Interviewer: We start with a 93-residue minibinder against a eukaryotic enolase.

The target sequence: MATIKSVHAREILDSRGNPTVEVDITTVDGLFRAACPSGASTGIYEALELRDGDEDRYLGKGVLKAVANVNSTLASGVTGHDATRQRCLDDYMVKTLDGSENEWGYCKSKLGANAILVVSMAAARAAAAHKKIPLYQHLAELAGKPTDKYMLPVPCLNVINGGSHAGNSLAMQEFMILPVGAPSFKEAIRMGCEVYHNLKKVINAKYGQDDWEAYTLITKEIGDKVQIVGDDLLVTNPKRIQTALDKKACNALLLKVNQIGSVSEAIDACVLSQKKNWGVMVSHRSGETEDTFIADLVVALGTGQIKTGAPCRSERNAKYNQLIRIEEELGSRASYAGAAFRTCAQ

The starting binder: GSEKVQRTPEMFRRLAEEFSGSVPPSFVLLVHIEVVKDGKSLNIELEITKSGVRMSAEADPGLDVEASEEEREQVAEFMREVIAALSIVERRR

Co-folded model of the target and the binder:
């Protein structure tokens, strides 16, 4: 058993300087940590992220209430629980400890989706450690996926972000490259980095080295403002995904774990979509930390695509670097999605 | 009366088709464009490969927007810059 001995959360900063929740969970196997990403916007259909609303502190964006919920209700409720029982733990947190619902299911308004998610993620790490298997293997087992071979995702690398100009109706333009012809994930990342750096040279030849506006376009992160068909409609919610399938409203999912608020529910959203032959892209958020959970998740689920931004800044590269490590660890058990990035065989 | 549906997605699809043959075979170029008018948005995704273009578009209900030639050219210039960089990397493989 991987019995949870203690739970302790704190505020940390995301990549935009806004506070978010980080948790430490201890078991007999050690200390396990997870942090919640945050988006630039909150859709009305997302699970509810809990923010303090105190305008005198972080302009209302503090998360001390969510941290307190982790340190009190969640800590008391999950201490003594077996971390290897992920679905039981997630159900207990979502349905019993929180219990709040709206027309689209459990919305996590009492404790906060941010508070529940970090405990869910840290528990998954503790379980993997106890079982002496990699996180991606534990997640694959939870998802009912094969564990003898794994498909590394094509990285969807954002190399240009444009914004609006005065009198201009173009609010945003995002250019992403997918190195589908690479023989491996490691080679795909090298190709992407080389494109990113050569793009700087192309722009410099046009505008000169002192044109800071051109450099800003290369490095700007737009994040959640770009919509892939189904993103705002679905918000990683299984009931909404099923509704869209019933109505044939869209055919792809952008999977963002903090939009639903637990590992088990994020897996369910993905598996439902894959069973109906939708493409799934695992995505970071605009407010990120160094947490690399989604790198293991994308490998476990075999979605074939991952979006974590330009190959710059540590919080973005953390996910790409973790995928490099996973590919190396897997050796001959790794394949690269390549041209099959939308139709993963898992 | 009934207004004609604006052709902004079709304009960007045709633009993407002008460039698709120049996208190197080792890459897919994915372009997301958001057009906003009166608080409503149109979102266009273009998947551009050497063999052709796939497009999807989603608009808020009641949106009536037409992107200008200047806005078209802004996107075209970014495409040229990205494709130049892709071509450099493709040749070095």
């Amino acid at each position: 058993m991987a019995t949870i001995k203690s739970v302790h959360a704190r505020e940390i900063l995301d990549s935009r300087g806004n506070p978010t929740v980080e948790v430490d969970i201890t078991t007999v196997d050690g200390l396990f940590r997870a942090a919640c990403p945050s988006g630039a916007s909150t859709g009305i259909y997302e699970a509810l992220e809990l923010r303090d609303g105190d305008e005198d502190r972080y302009l209302g964006k503090g998360v001390l209430k969510a941290v307190a919920n982790v340190n009190s209700t969640l800590a008391s409720g999950v201490t003594g629980h077996d971390a290897t029982r992920q679905r039981c733990l997630d159900d207990y947190m979502v349905k019993t400890l929180d219990g709040s619902e709206n027309e689209w299911g459990y919305c996590k308004s009492k404790l906060g989706a941010n508070a529940i998610l970090v405990v869910s993620m840290a528990a998954a790490r503790a379980a993997a450690a106890h079982k002496k298997i990699p996180l991606y293997q534990h997640l694959a087992e939870l998802a009912g996926k094969p564990t003898d071979k794994y498909m590394l995702p094509v990285p969807c690398l954002n190399v240009i972000n444009g914004g609006s100009h005065a009198g201009n109706s173009l609010a945003m333009q995002e250019f992403m490259i997918l190195p589908v012809g690479a023989p491996s994930f490691k080679e795909a990342i090298r190709m992407g980095c080389e494109v990113y750096h050569n793009l700087k040279k192309v722009i410099n030849a046009k505008y000169g080295q002192d044109d800071w506006e051109a450099y800003t376009l290369i490095t700007k992160e737009i994040g959640d403002k770009v919509q892939i068909v189904g993103d705002d409609l679905l918000v990683t919610n299984p009931k909404r995904i099923q509704t869209a399938l019933d109505k044939k409203a869209c055919n792809a999912l952008l999977l963002k774990v903090n939009q639903i608020g637990s590992v088990s529910e994020a897996i369910d959203a993905c598996v439902l979509s894959q069973k109906k032959n939708w493409g799934v892209m695992v995505s970071h958020r605009s407010g990120e930390t160094e947490d690399t959970f989604i790198a293991d998740l994308v490998v476990a689920l075999g979605t074939g695509q991952i979006k974590t931004g330009a190959p710059c800044r540590s919080e973005r590269n953390a996910k790409y670097n973790q995928l490099i490590r996973i590919e190396e660890e897997l050796g001959s058990r790794a394949s690269y999605a390549g041209a099959a990035f939308r139709t993963c065989a898992q | 009366g009934s207004e004609k549906v604006q052709r902004t997605p079709e304009m960007f699809r045709r633009l993407a088709e002008e460039f698709s043959g120049s996208v190197p075979p080792s890459f897919v170029l994915l372009v997301h464009i958001e057009v906003v008018k009166d608080g409503k948005s149109l979102n266009i995704e273009l998947e551009i490969t050497k063999s052709g273009v796939r497009m999807s578009a989603e608009a808020d209900p009641g949106l009536d927007v037409e992107a200008s030639e200047e806005e078209r050219e802004q996107v075209a210039e970014f495409m040229r810059e990205v494709i130049a960089a892709l071509s450099i990397v493709e040749r070095r493989r």

How does it sit?

Designer: The binder's first strand pairs backbone to backbone with the target between Ser169 and Leu178. Its second helix lays Phe78, Val82, Leu86 and Val89 across a hydrophobic target surface that includes Ile160, Phe175, Val195 and Leu199. Residues numbered above 93 are always the target's. Every structure and effect on binding here comes from computation, not from experiment.

Interviewer: What does the first round, E34V/N43H/Q74R, do?

Designer: Predicted affinity is about the same, so the starting design stays. Val34 keeps the backbone hydrogen bonds to target Ala171 and Met172, and His43 reaches Val229. Arg74 rests against His165 but gives up the glutamine's hydrogen bonds, so gains and losses may cancel.

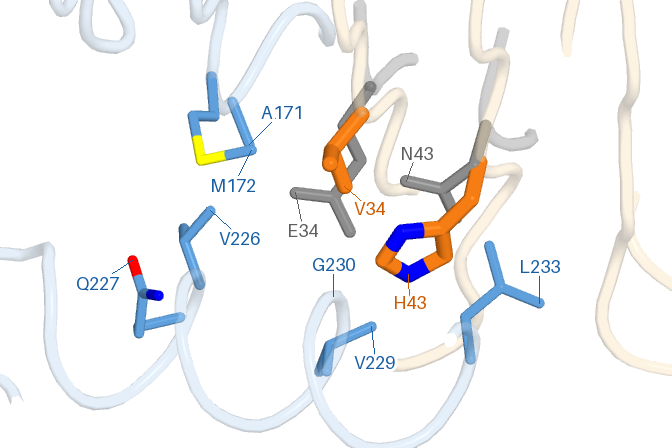
E34V and N43H near target Ala171, Met172 and Val229, with old side chains gray, new ones orange and target residues blue. In every panel, a dashed line is a polar contact in that particular model; only those that persist from model to model count as bonds in the text.

Interviewer: And V28M/V36F/N43Q?

Designer: The calculation has no clear preference. Met28 trades side-chain contact with target Val180 for Leu178, Phe36 loses the backbone bond to Ser169, and Gln43 only grazes the surface. The contacts don't explain why losing that bond is tolerated.

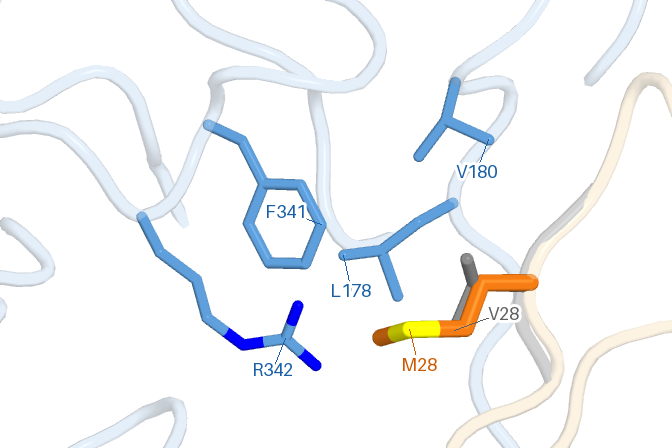
V28M beside target Leu178, Val180 and Phe341.

Interviewer: What about N43H/Q74I?

Designer: Affinity is expected to hold steady. Ile74 replaces hydrogen bonds with nonpolar contact against target His165 and Leu170, while His43 finds no stable partner this time. The polar network of Gln74 looks replaceable.

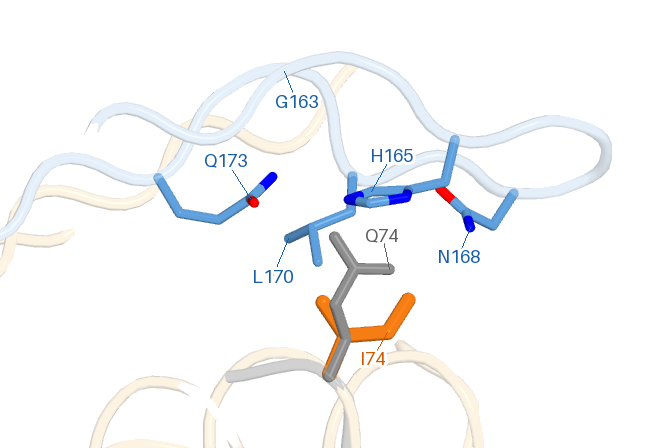
Q74I among target His165, Asn168, Leu170 and Gln173.

Interviewer: How does S26T/V65L/L86A fare?

Designer: It is expected to reduce affinity. Leu86 sits against target Ile177 and Val195, which alanine scarcely reaches. Thr26 keeps its backbone bonds and position 65 stays peripheral, so lost hydrophobic filling at 86 is the likeliest cause, though it isn't isolated.

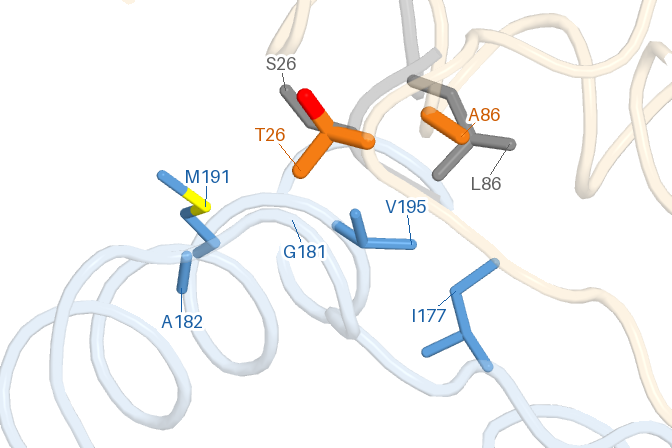
S26T and L86A with target Ile177, Gly181, Met191 and Val195.

Interviewer: What happens with V28A/L30F/E34T?

Designer: Predicted affinity hardly moves. Phe30 extends to target Met281 and Phe341, while Ala28 lets go of Val180 and Phe341, perhaps an even exchange. Both keep their backbone pairing, as does Thr34. The starting design is still the best so far.

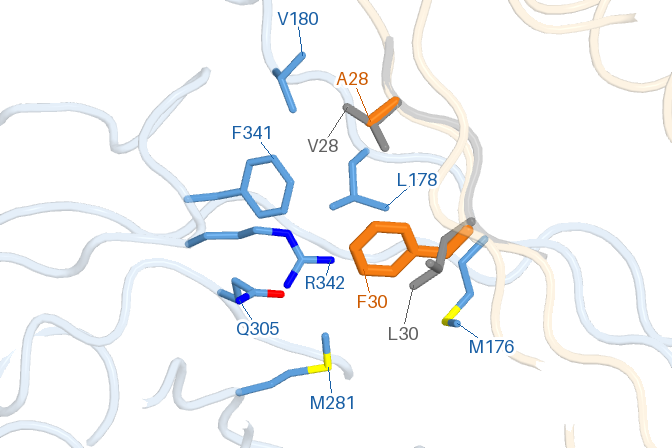
L30F and V28A near target Met176, Leu178, Met281 and Phe341.

Interviewer: And E34L/V35F?

Designer: This pair is expected to enhance affinity, and it becomes the best design so far. Leu34 keeps the backbone bonds and puts an uncharged side chain against target Ala171 and Met172. Phe35 covers Leu170 as well as the valine's partner, Ser169. Better burial of this largely nonpolar stretch plausibly helps, but neither substitution can take the credit alone.

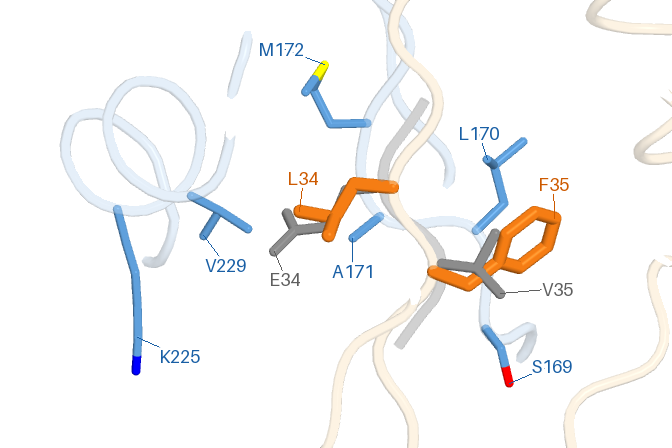
E34L and V35F along target Ser169, Leu170, Ala171 and Met172.

Interviewer: On that background, what does S26F/A85S do?

Designer: It makes no real difference to predicted affinity and is dropped. Phe26 adds packing against target Gly181 and Met191, but binder Arg93 loses Met191, and positions 85 and 88 both lose Asn198. Contact seems merely redistributed.

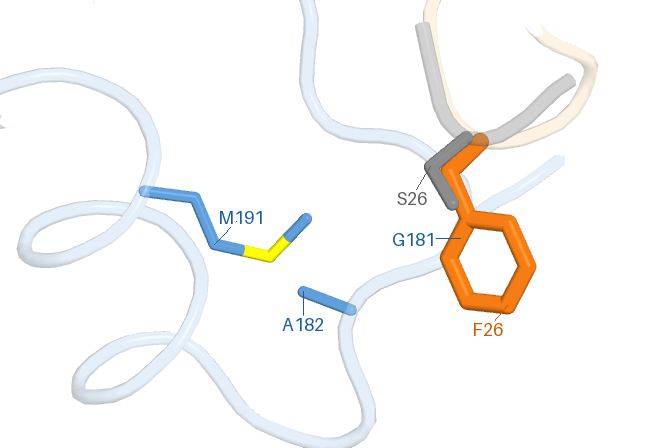
S26F beside target Gly181, Ala182 and Met191.

Interviewer: What about L30Q/I33L/E45Q?

Designer: Predicted affinity is higher, and all three substitutions carry forward. Leu33 settles against target Leu170 and Gln173, where isoleucine only brushed the surface. Gln30 retains leucine's contacts with Met176 and Leu178, and position 45 has no steady partner before or after. Binder Glu71 also regains a hydrogen bond to Ser169. The closer fit at 33 is a reasonable but unproven explanation.

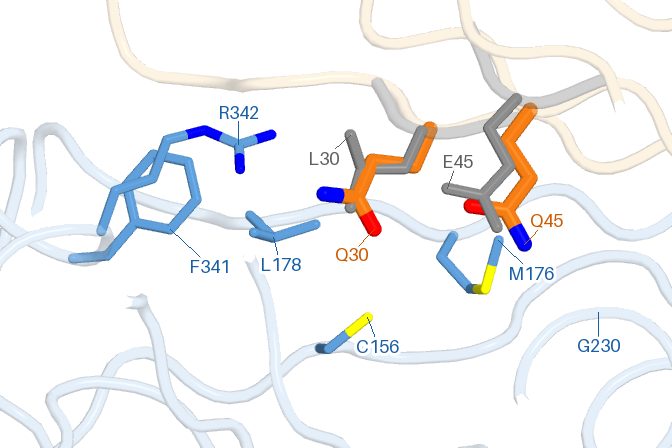
L30Q and E45Q near target Met176, Leu178 and Arg342.

Interviewer: How does L33Y/A85F compare?

Designer: It is strongly disfavored by the calculation. Tyr33 shifts from target Gln173 to Met172, and neighboring Leu34 loses its backbone bond to Met172. Phe85 adds Val202 to alanine's contacts with Asn198 and Leu199. The rings may be too bulky for these sites, disturbing the strand pairing even as new contacts form.

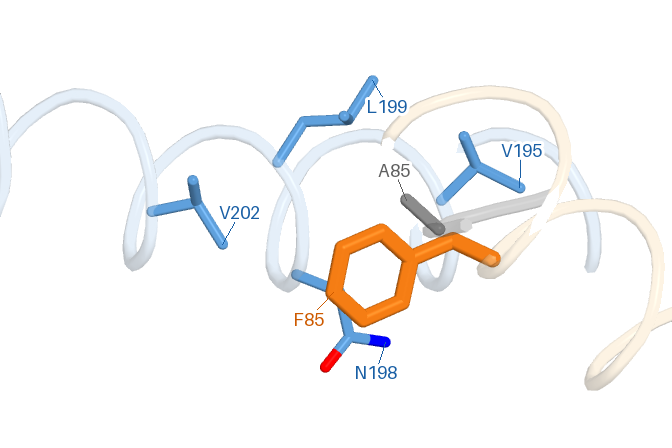
A85F against target Asn198, Leu199 and Val202.

Interviewer: And V31R/S41K/E47Q?

Designer: Predicted affinity is much lower. Arg31 gains a hydrogen bond to target Gln173 but brings a charge against Phe175, where valine offered a nonpolar surface. Gln47 gives up the salt bridge to Arg342, and Lys41 makes no lasting contact. Burying a charge, breaking the ion pair, or both could be responsible.

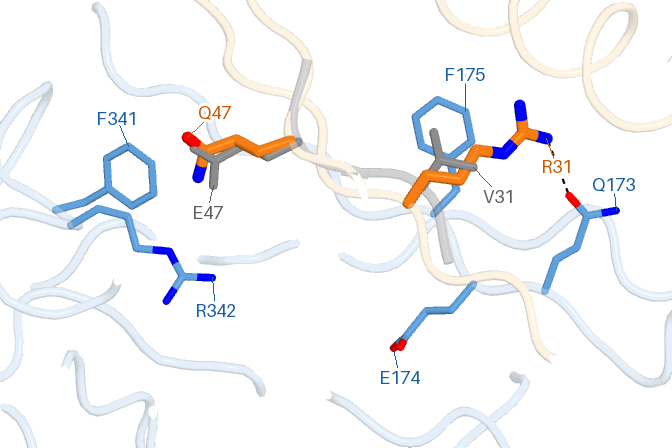
V31R and E47Q with target Gln173, Phe175 and Arg342.

Interviewer: What comes of Q30L/R72Y?

Designer: Little change in affinity is expected, so Gln30 stays. Leucine touches the same target residues, Met176 and Leu178, and position 72 remains out of contact. This suggests that glutamine at 30 was not the main source of the earlier gain.

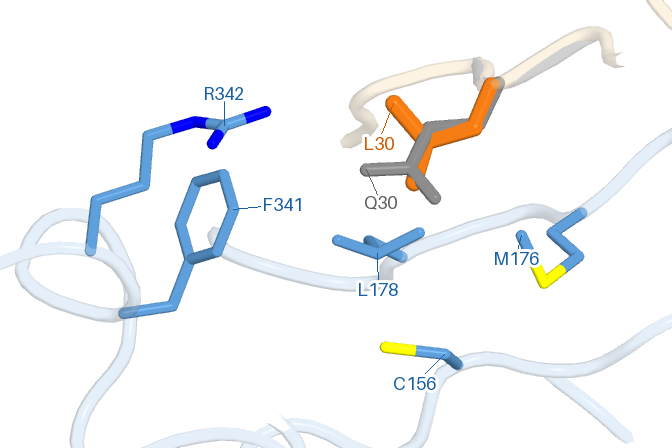
Q30L beside target Met176 and Leu178.

Interviewer: What about H32F/L33E/V75I?

Designer: The calculation heavily disfavors it. The binder can't be placed reliably, so there are no new contacts to interpret. Beforehand, His32 pairs with target Glu174, Leu33 lies against Leu170, and Val75 is marginal. A charge at 33 could be costly to bury, but that is conjecture.

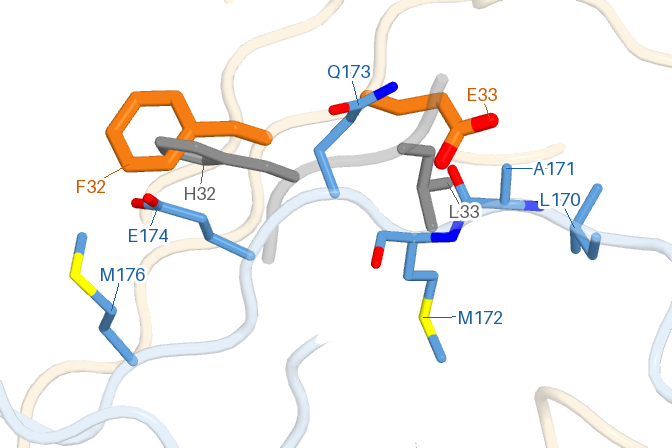
H32F and L33E with target Leu170, Gln173, Glu174 and Met176.

Interviewer: How does E71S/V82M do?

Designer: It is expected to reduce affinity. Glu71 hydrogen-bonds to the target backbone at Ser169 and Leu170, whereas the shorter serine bonds to Asn168 instead. Met82 keeps valine's partners and adds Val159. Either the loop is held less well or methionine crowds its site; this round can't separate them.

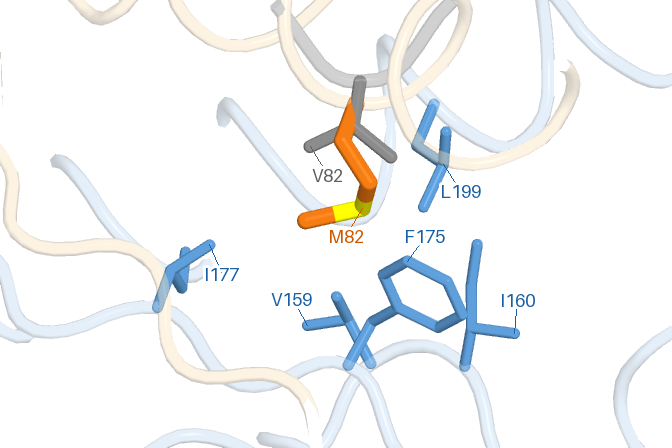
V82M among target Val159, Ile160, Phe175 and Leu199.

Interviewer: And V28L/E66R/V89A?

Designer: Predicted affinity is lower. Val89 nestles against target Met191, Glu194 and Val195, and alanine loses most of that. Leu28 adds contact with Leu178, and position 66 stays off the interface. As with L86A, shortening a hydrophobic helix residue is the probable cost.

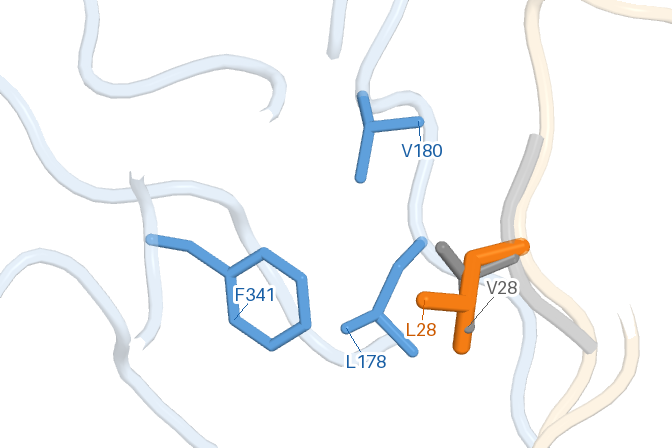
V28L near target Leu178, Val180 and Phe341.

Interviewer: What does Q30L/L34E/F35V do?

Designer: This return to three starting residues is disfavored by the calculation. Glu34 lacks the contact that Leu34 now makes with target Val226, and Val35 no longer reaches Leu170. Since Q30L was tolerated earlier, the result points to the pair at 34 and 35.

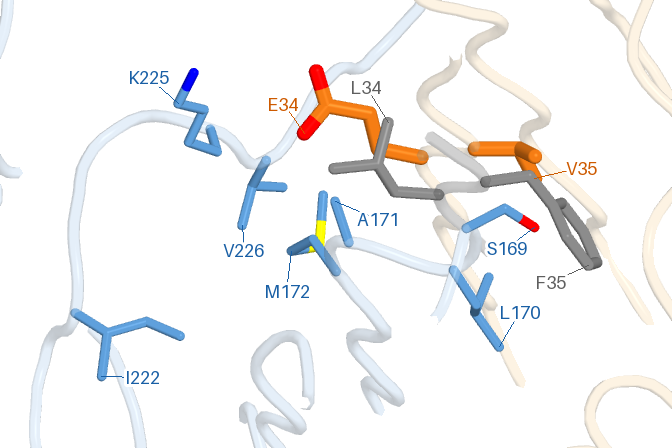
L34E and F35V with target Ser169, Leu170, Met172 and Val226.

Interviewer: And R54Y/E70R?

Designer: Predicted affinity is essentially level, and neither is kept. Tyr54 removes a positive charge near target Arg342 but also loses the packing against it, possibly offsetting effects. Position 70 only skims Ala166 with either charge.

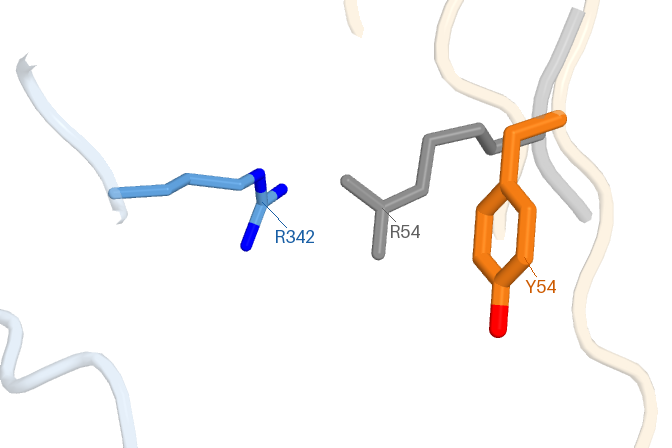
R54Y near target Arg342.

Interviewer: Which design is best overall?

Designer: The one carrying L30Q/I33L/E34L/V35F/E45Q. Its predicted affinity is higher than the starting design's, and its interface is modelled with confidence.

Its sequence: GSEKVQRTPEMFRRLAEEFSGSVPPSFVLQVHLLFVKDGKSLNIQLEITKSGVRMSAEADPGLDVEASEEEREQVAEFMREVIAALSIVERRR

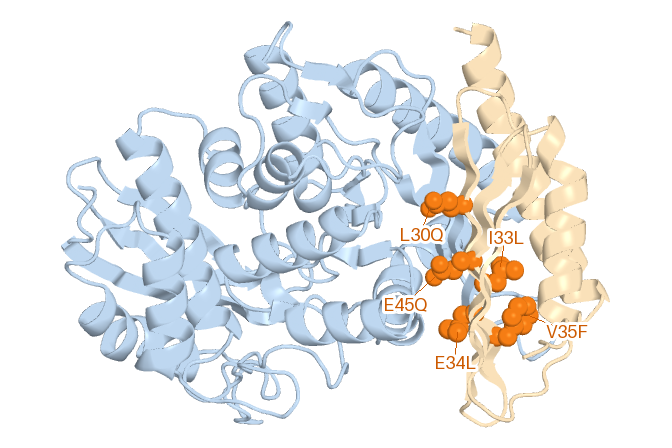
The whole final complex, with the target pale blue, the binder pale orange and side chains that differ from the start as orange spheres.

Interviewer: So what does this target want from a binder?

Designer: The predictions favor a strand that pairs with the target's backbone through binder positions 28, 30, 32, 34 and 36, with nonpolar side chains covering the target loop from Ser169 to Met172. Leu33, Leu34 and Phe35 are the best combination seen there, alongside a compact Val31 against target Phe175.

On the helix, they favor keeping the hydrophobic face of Phe78, Val82, Leu86 and Val89, with a small residue at 85. Around it, the preferred design retains Glu71 for hydrogen bonds to the target loop, Glu47 opposite Arg342, and Glu77 and Glu81 opposite Lys206. Binder positions 26, 28, 30, 43 and 74 appear more permissive.

The calculations disfavor designs that put charge at 31 or 33, place large rings at 33 and 85, trim 86 or 89 to alanine, or lose the glutamate at 47 or 71. Because the substitutions come in groups, each of these preferences is an inference.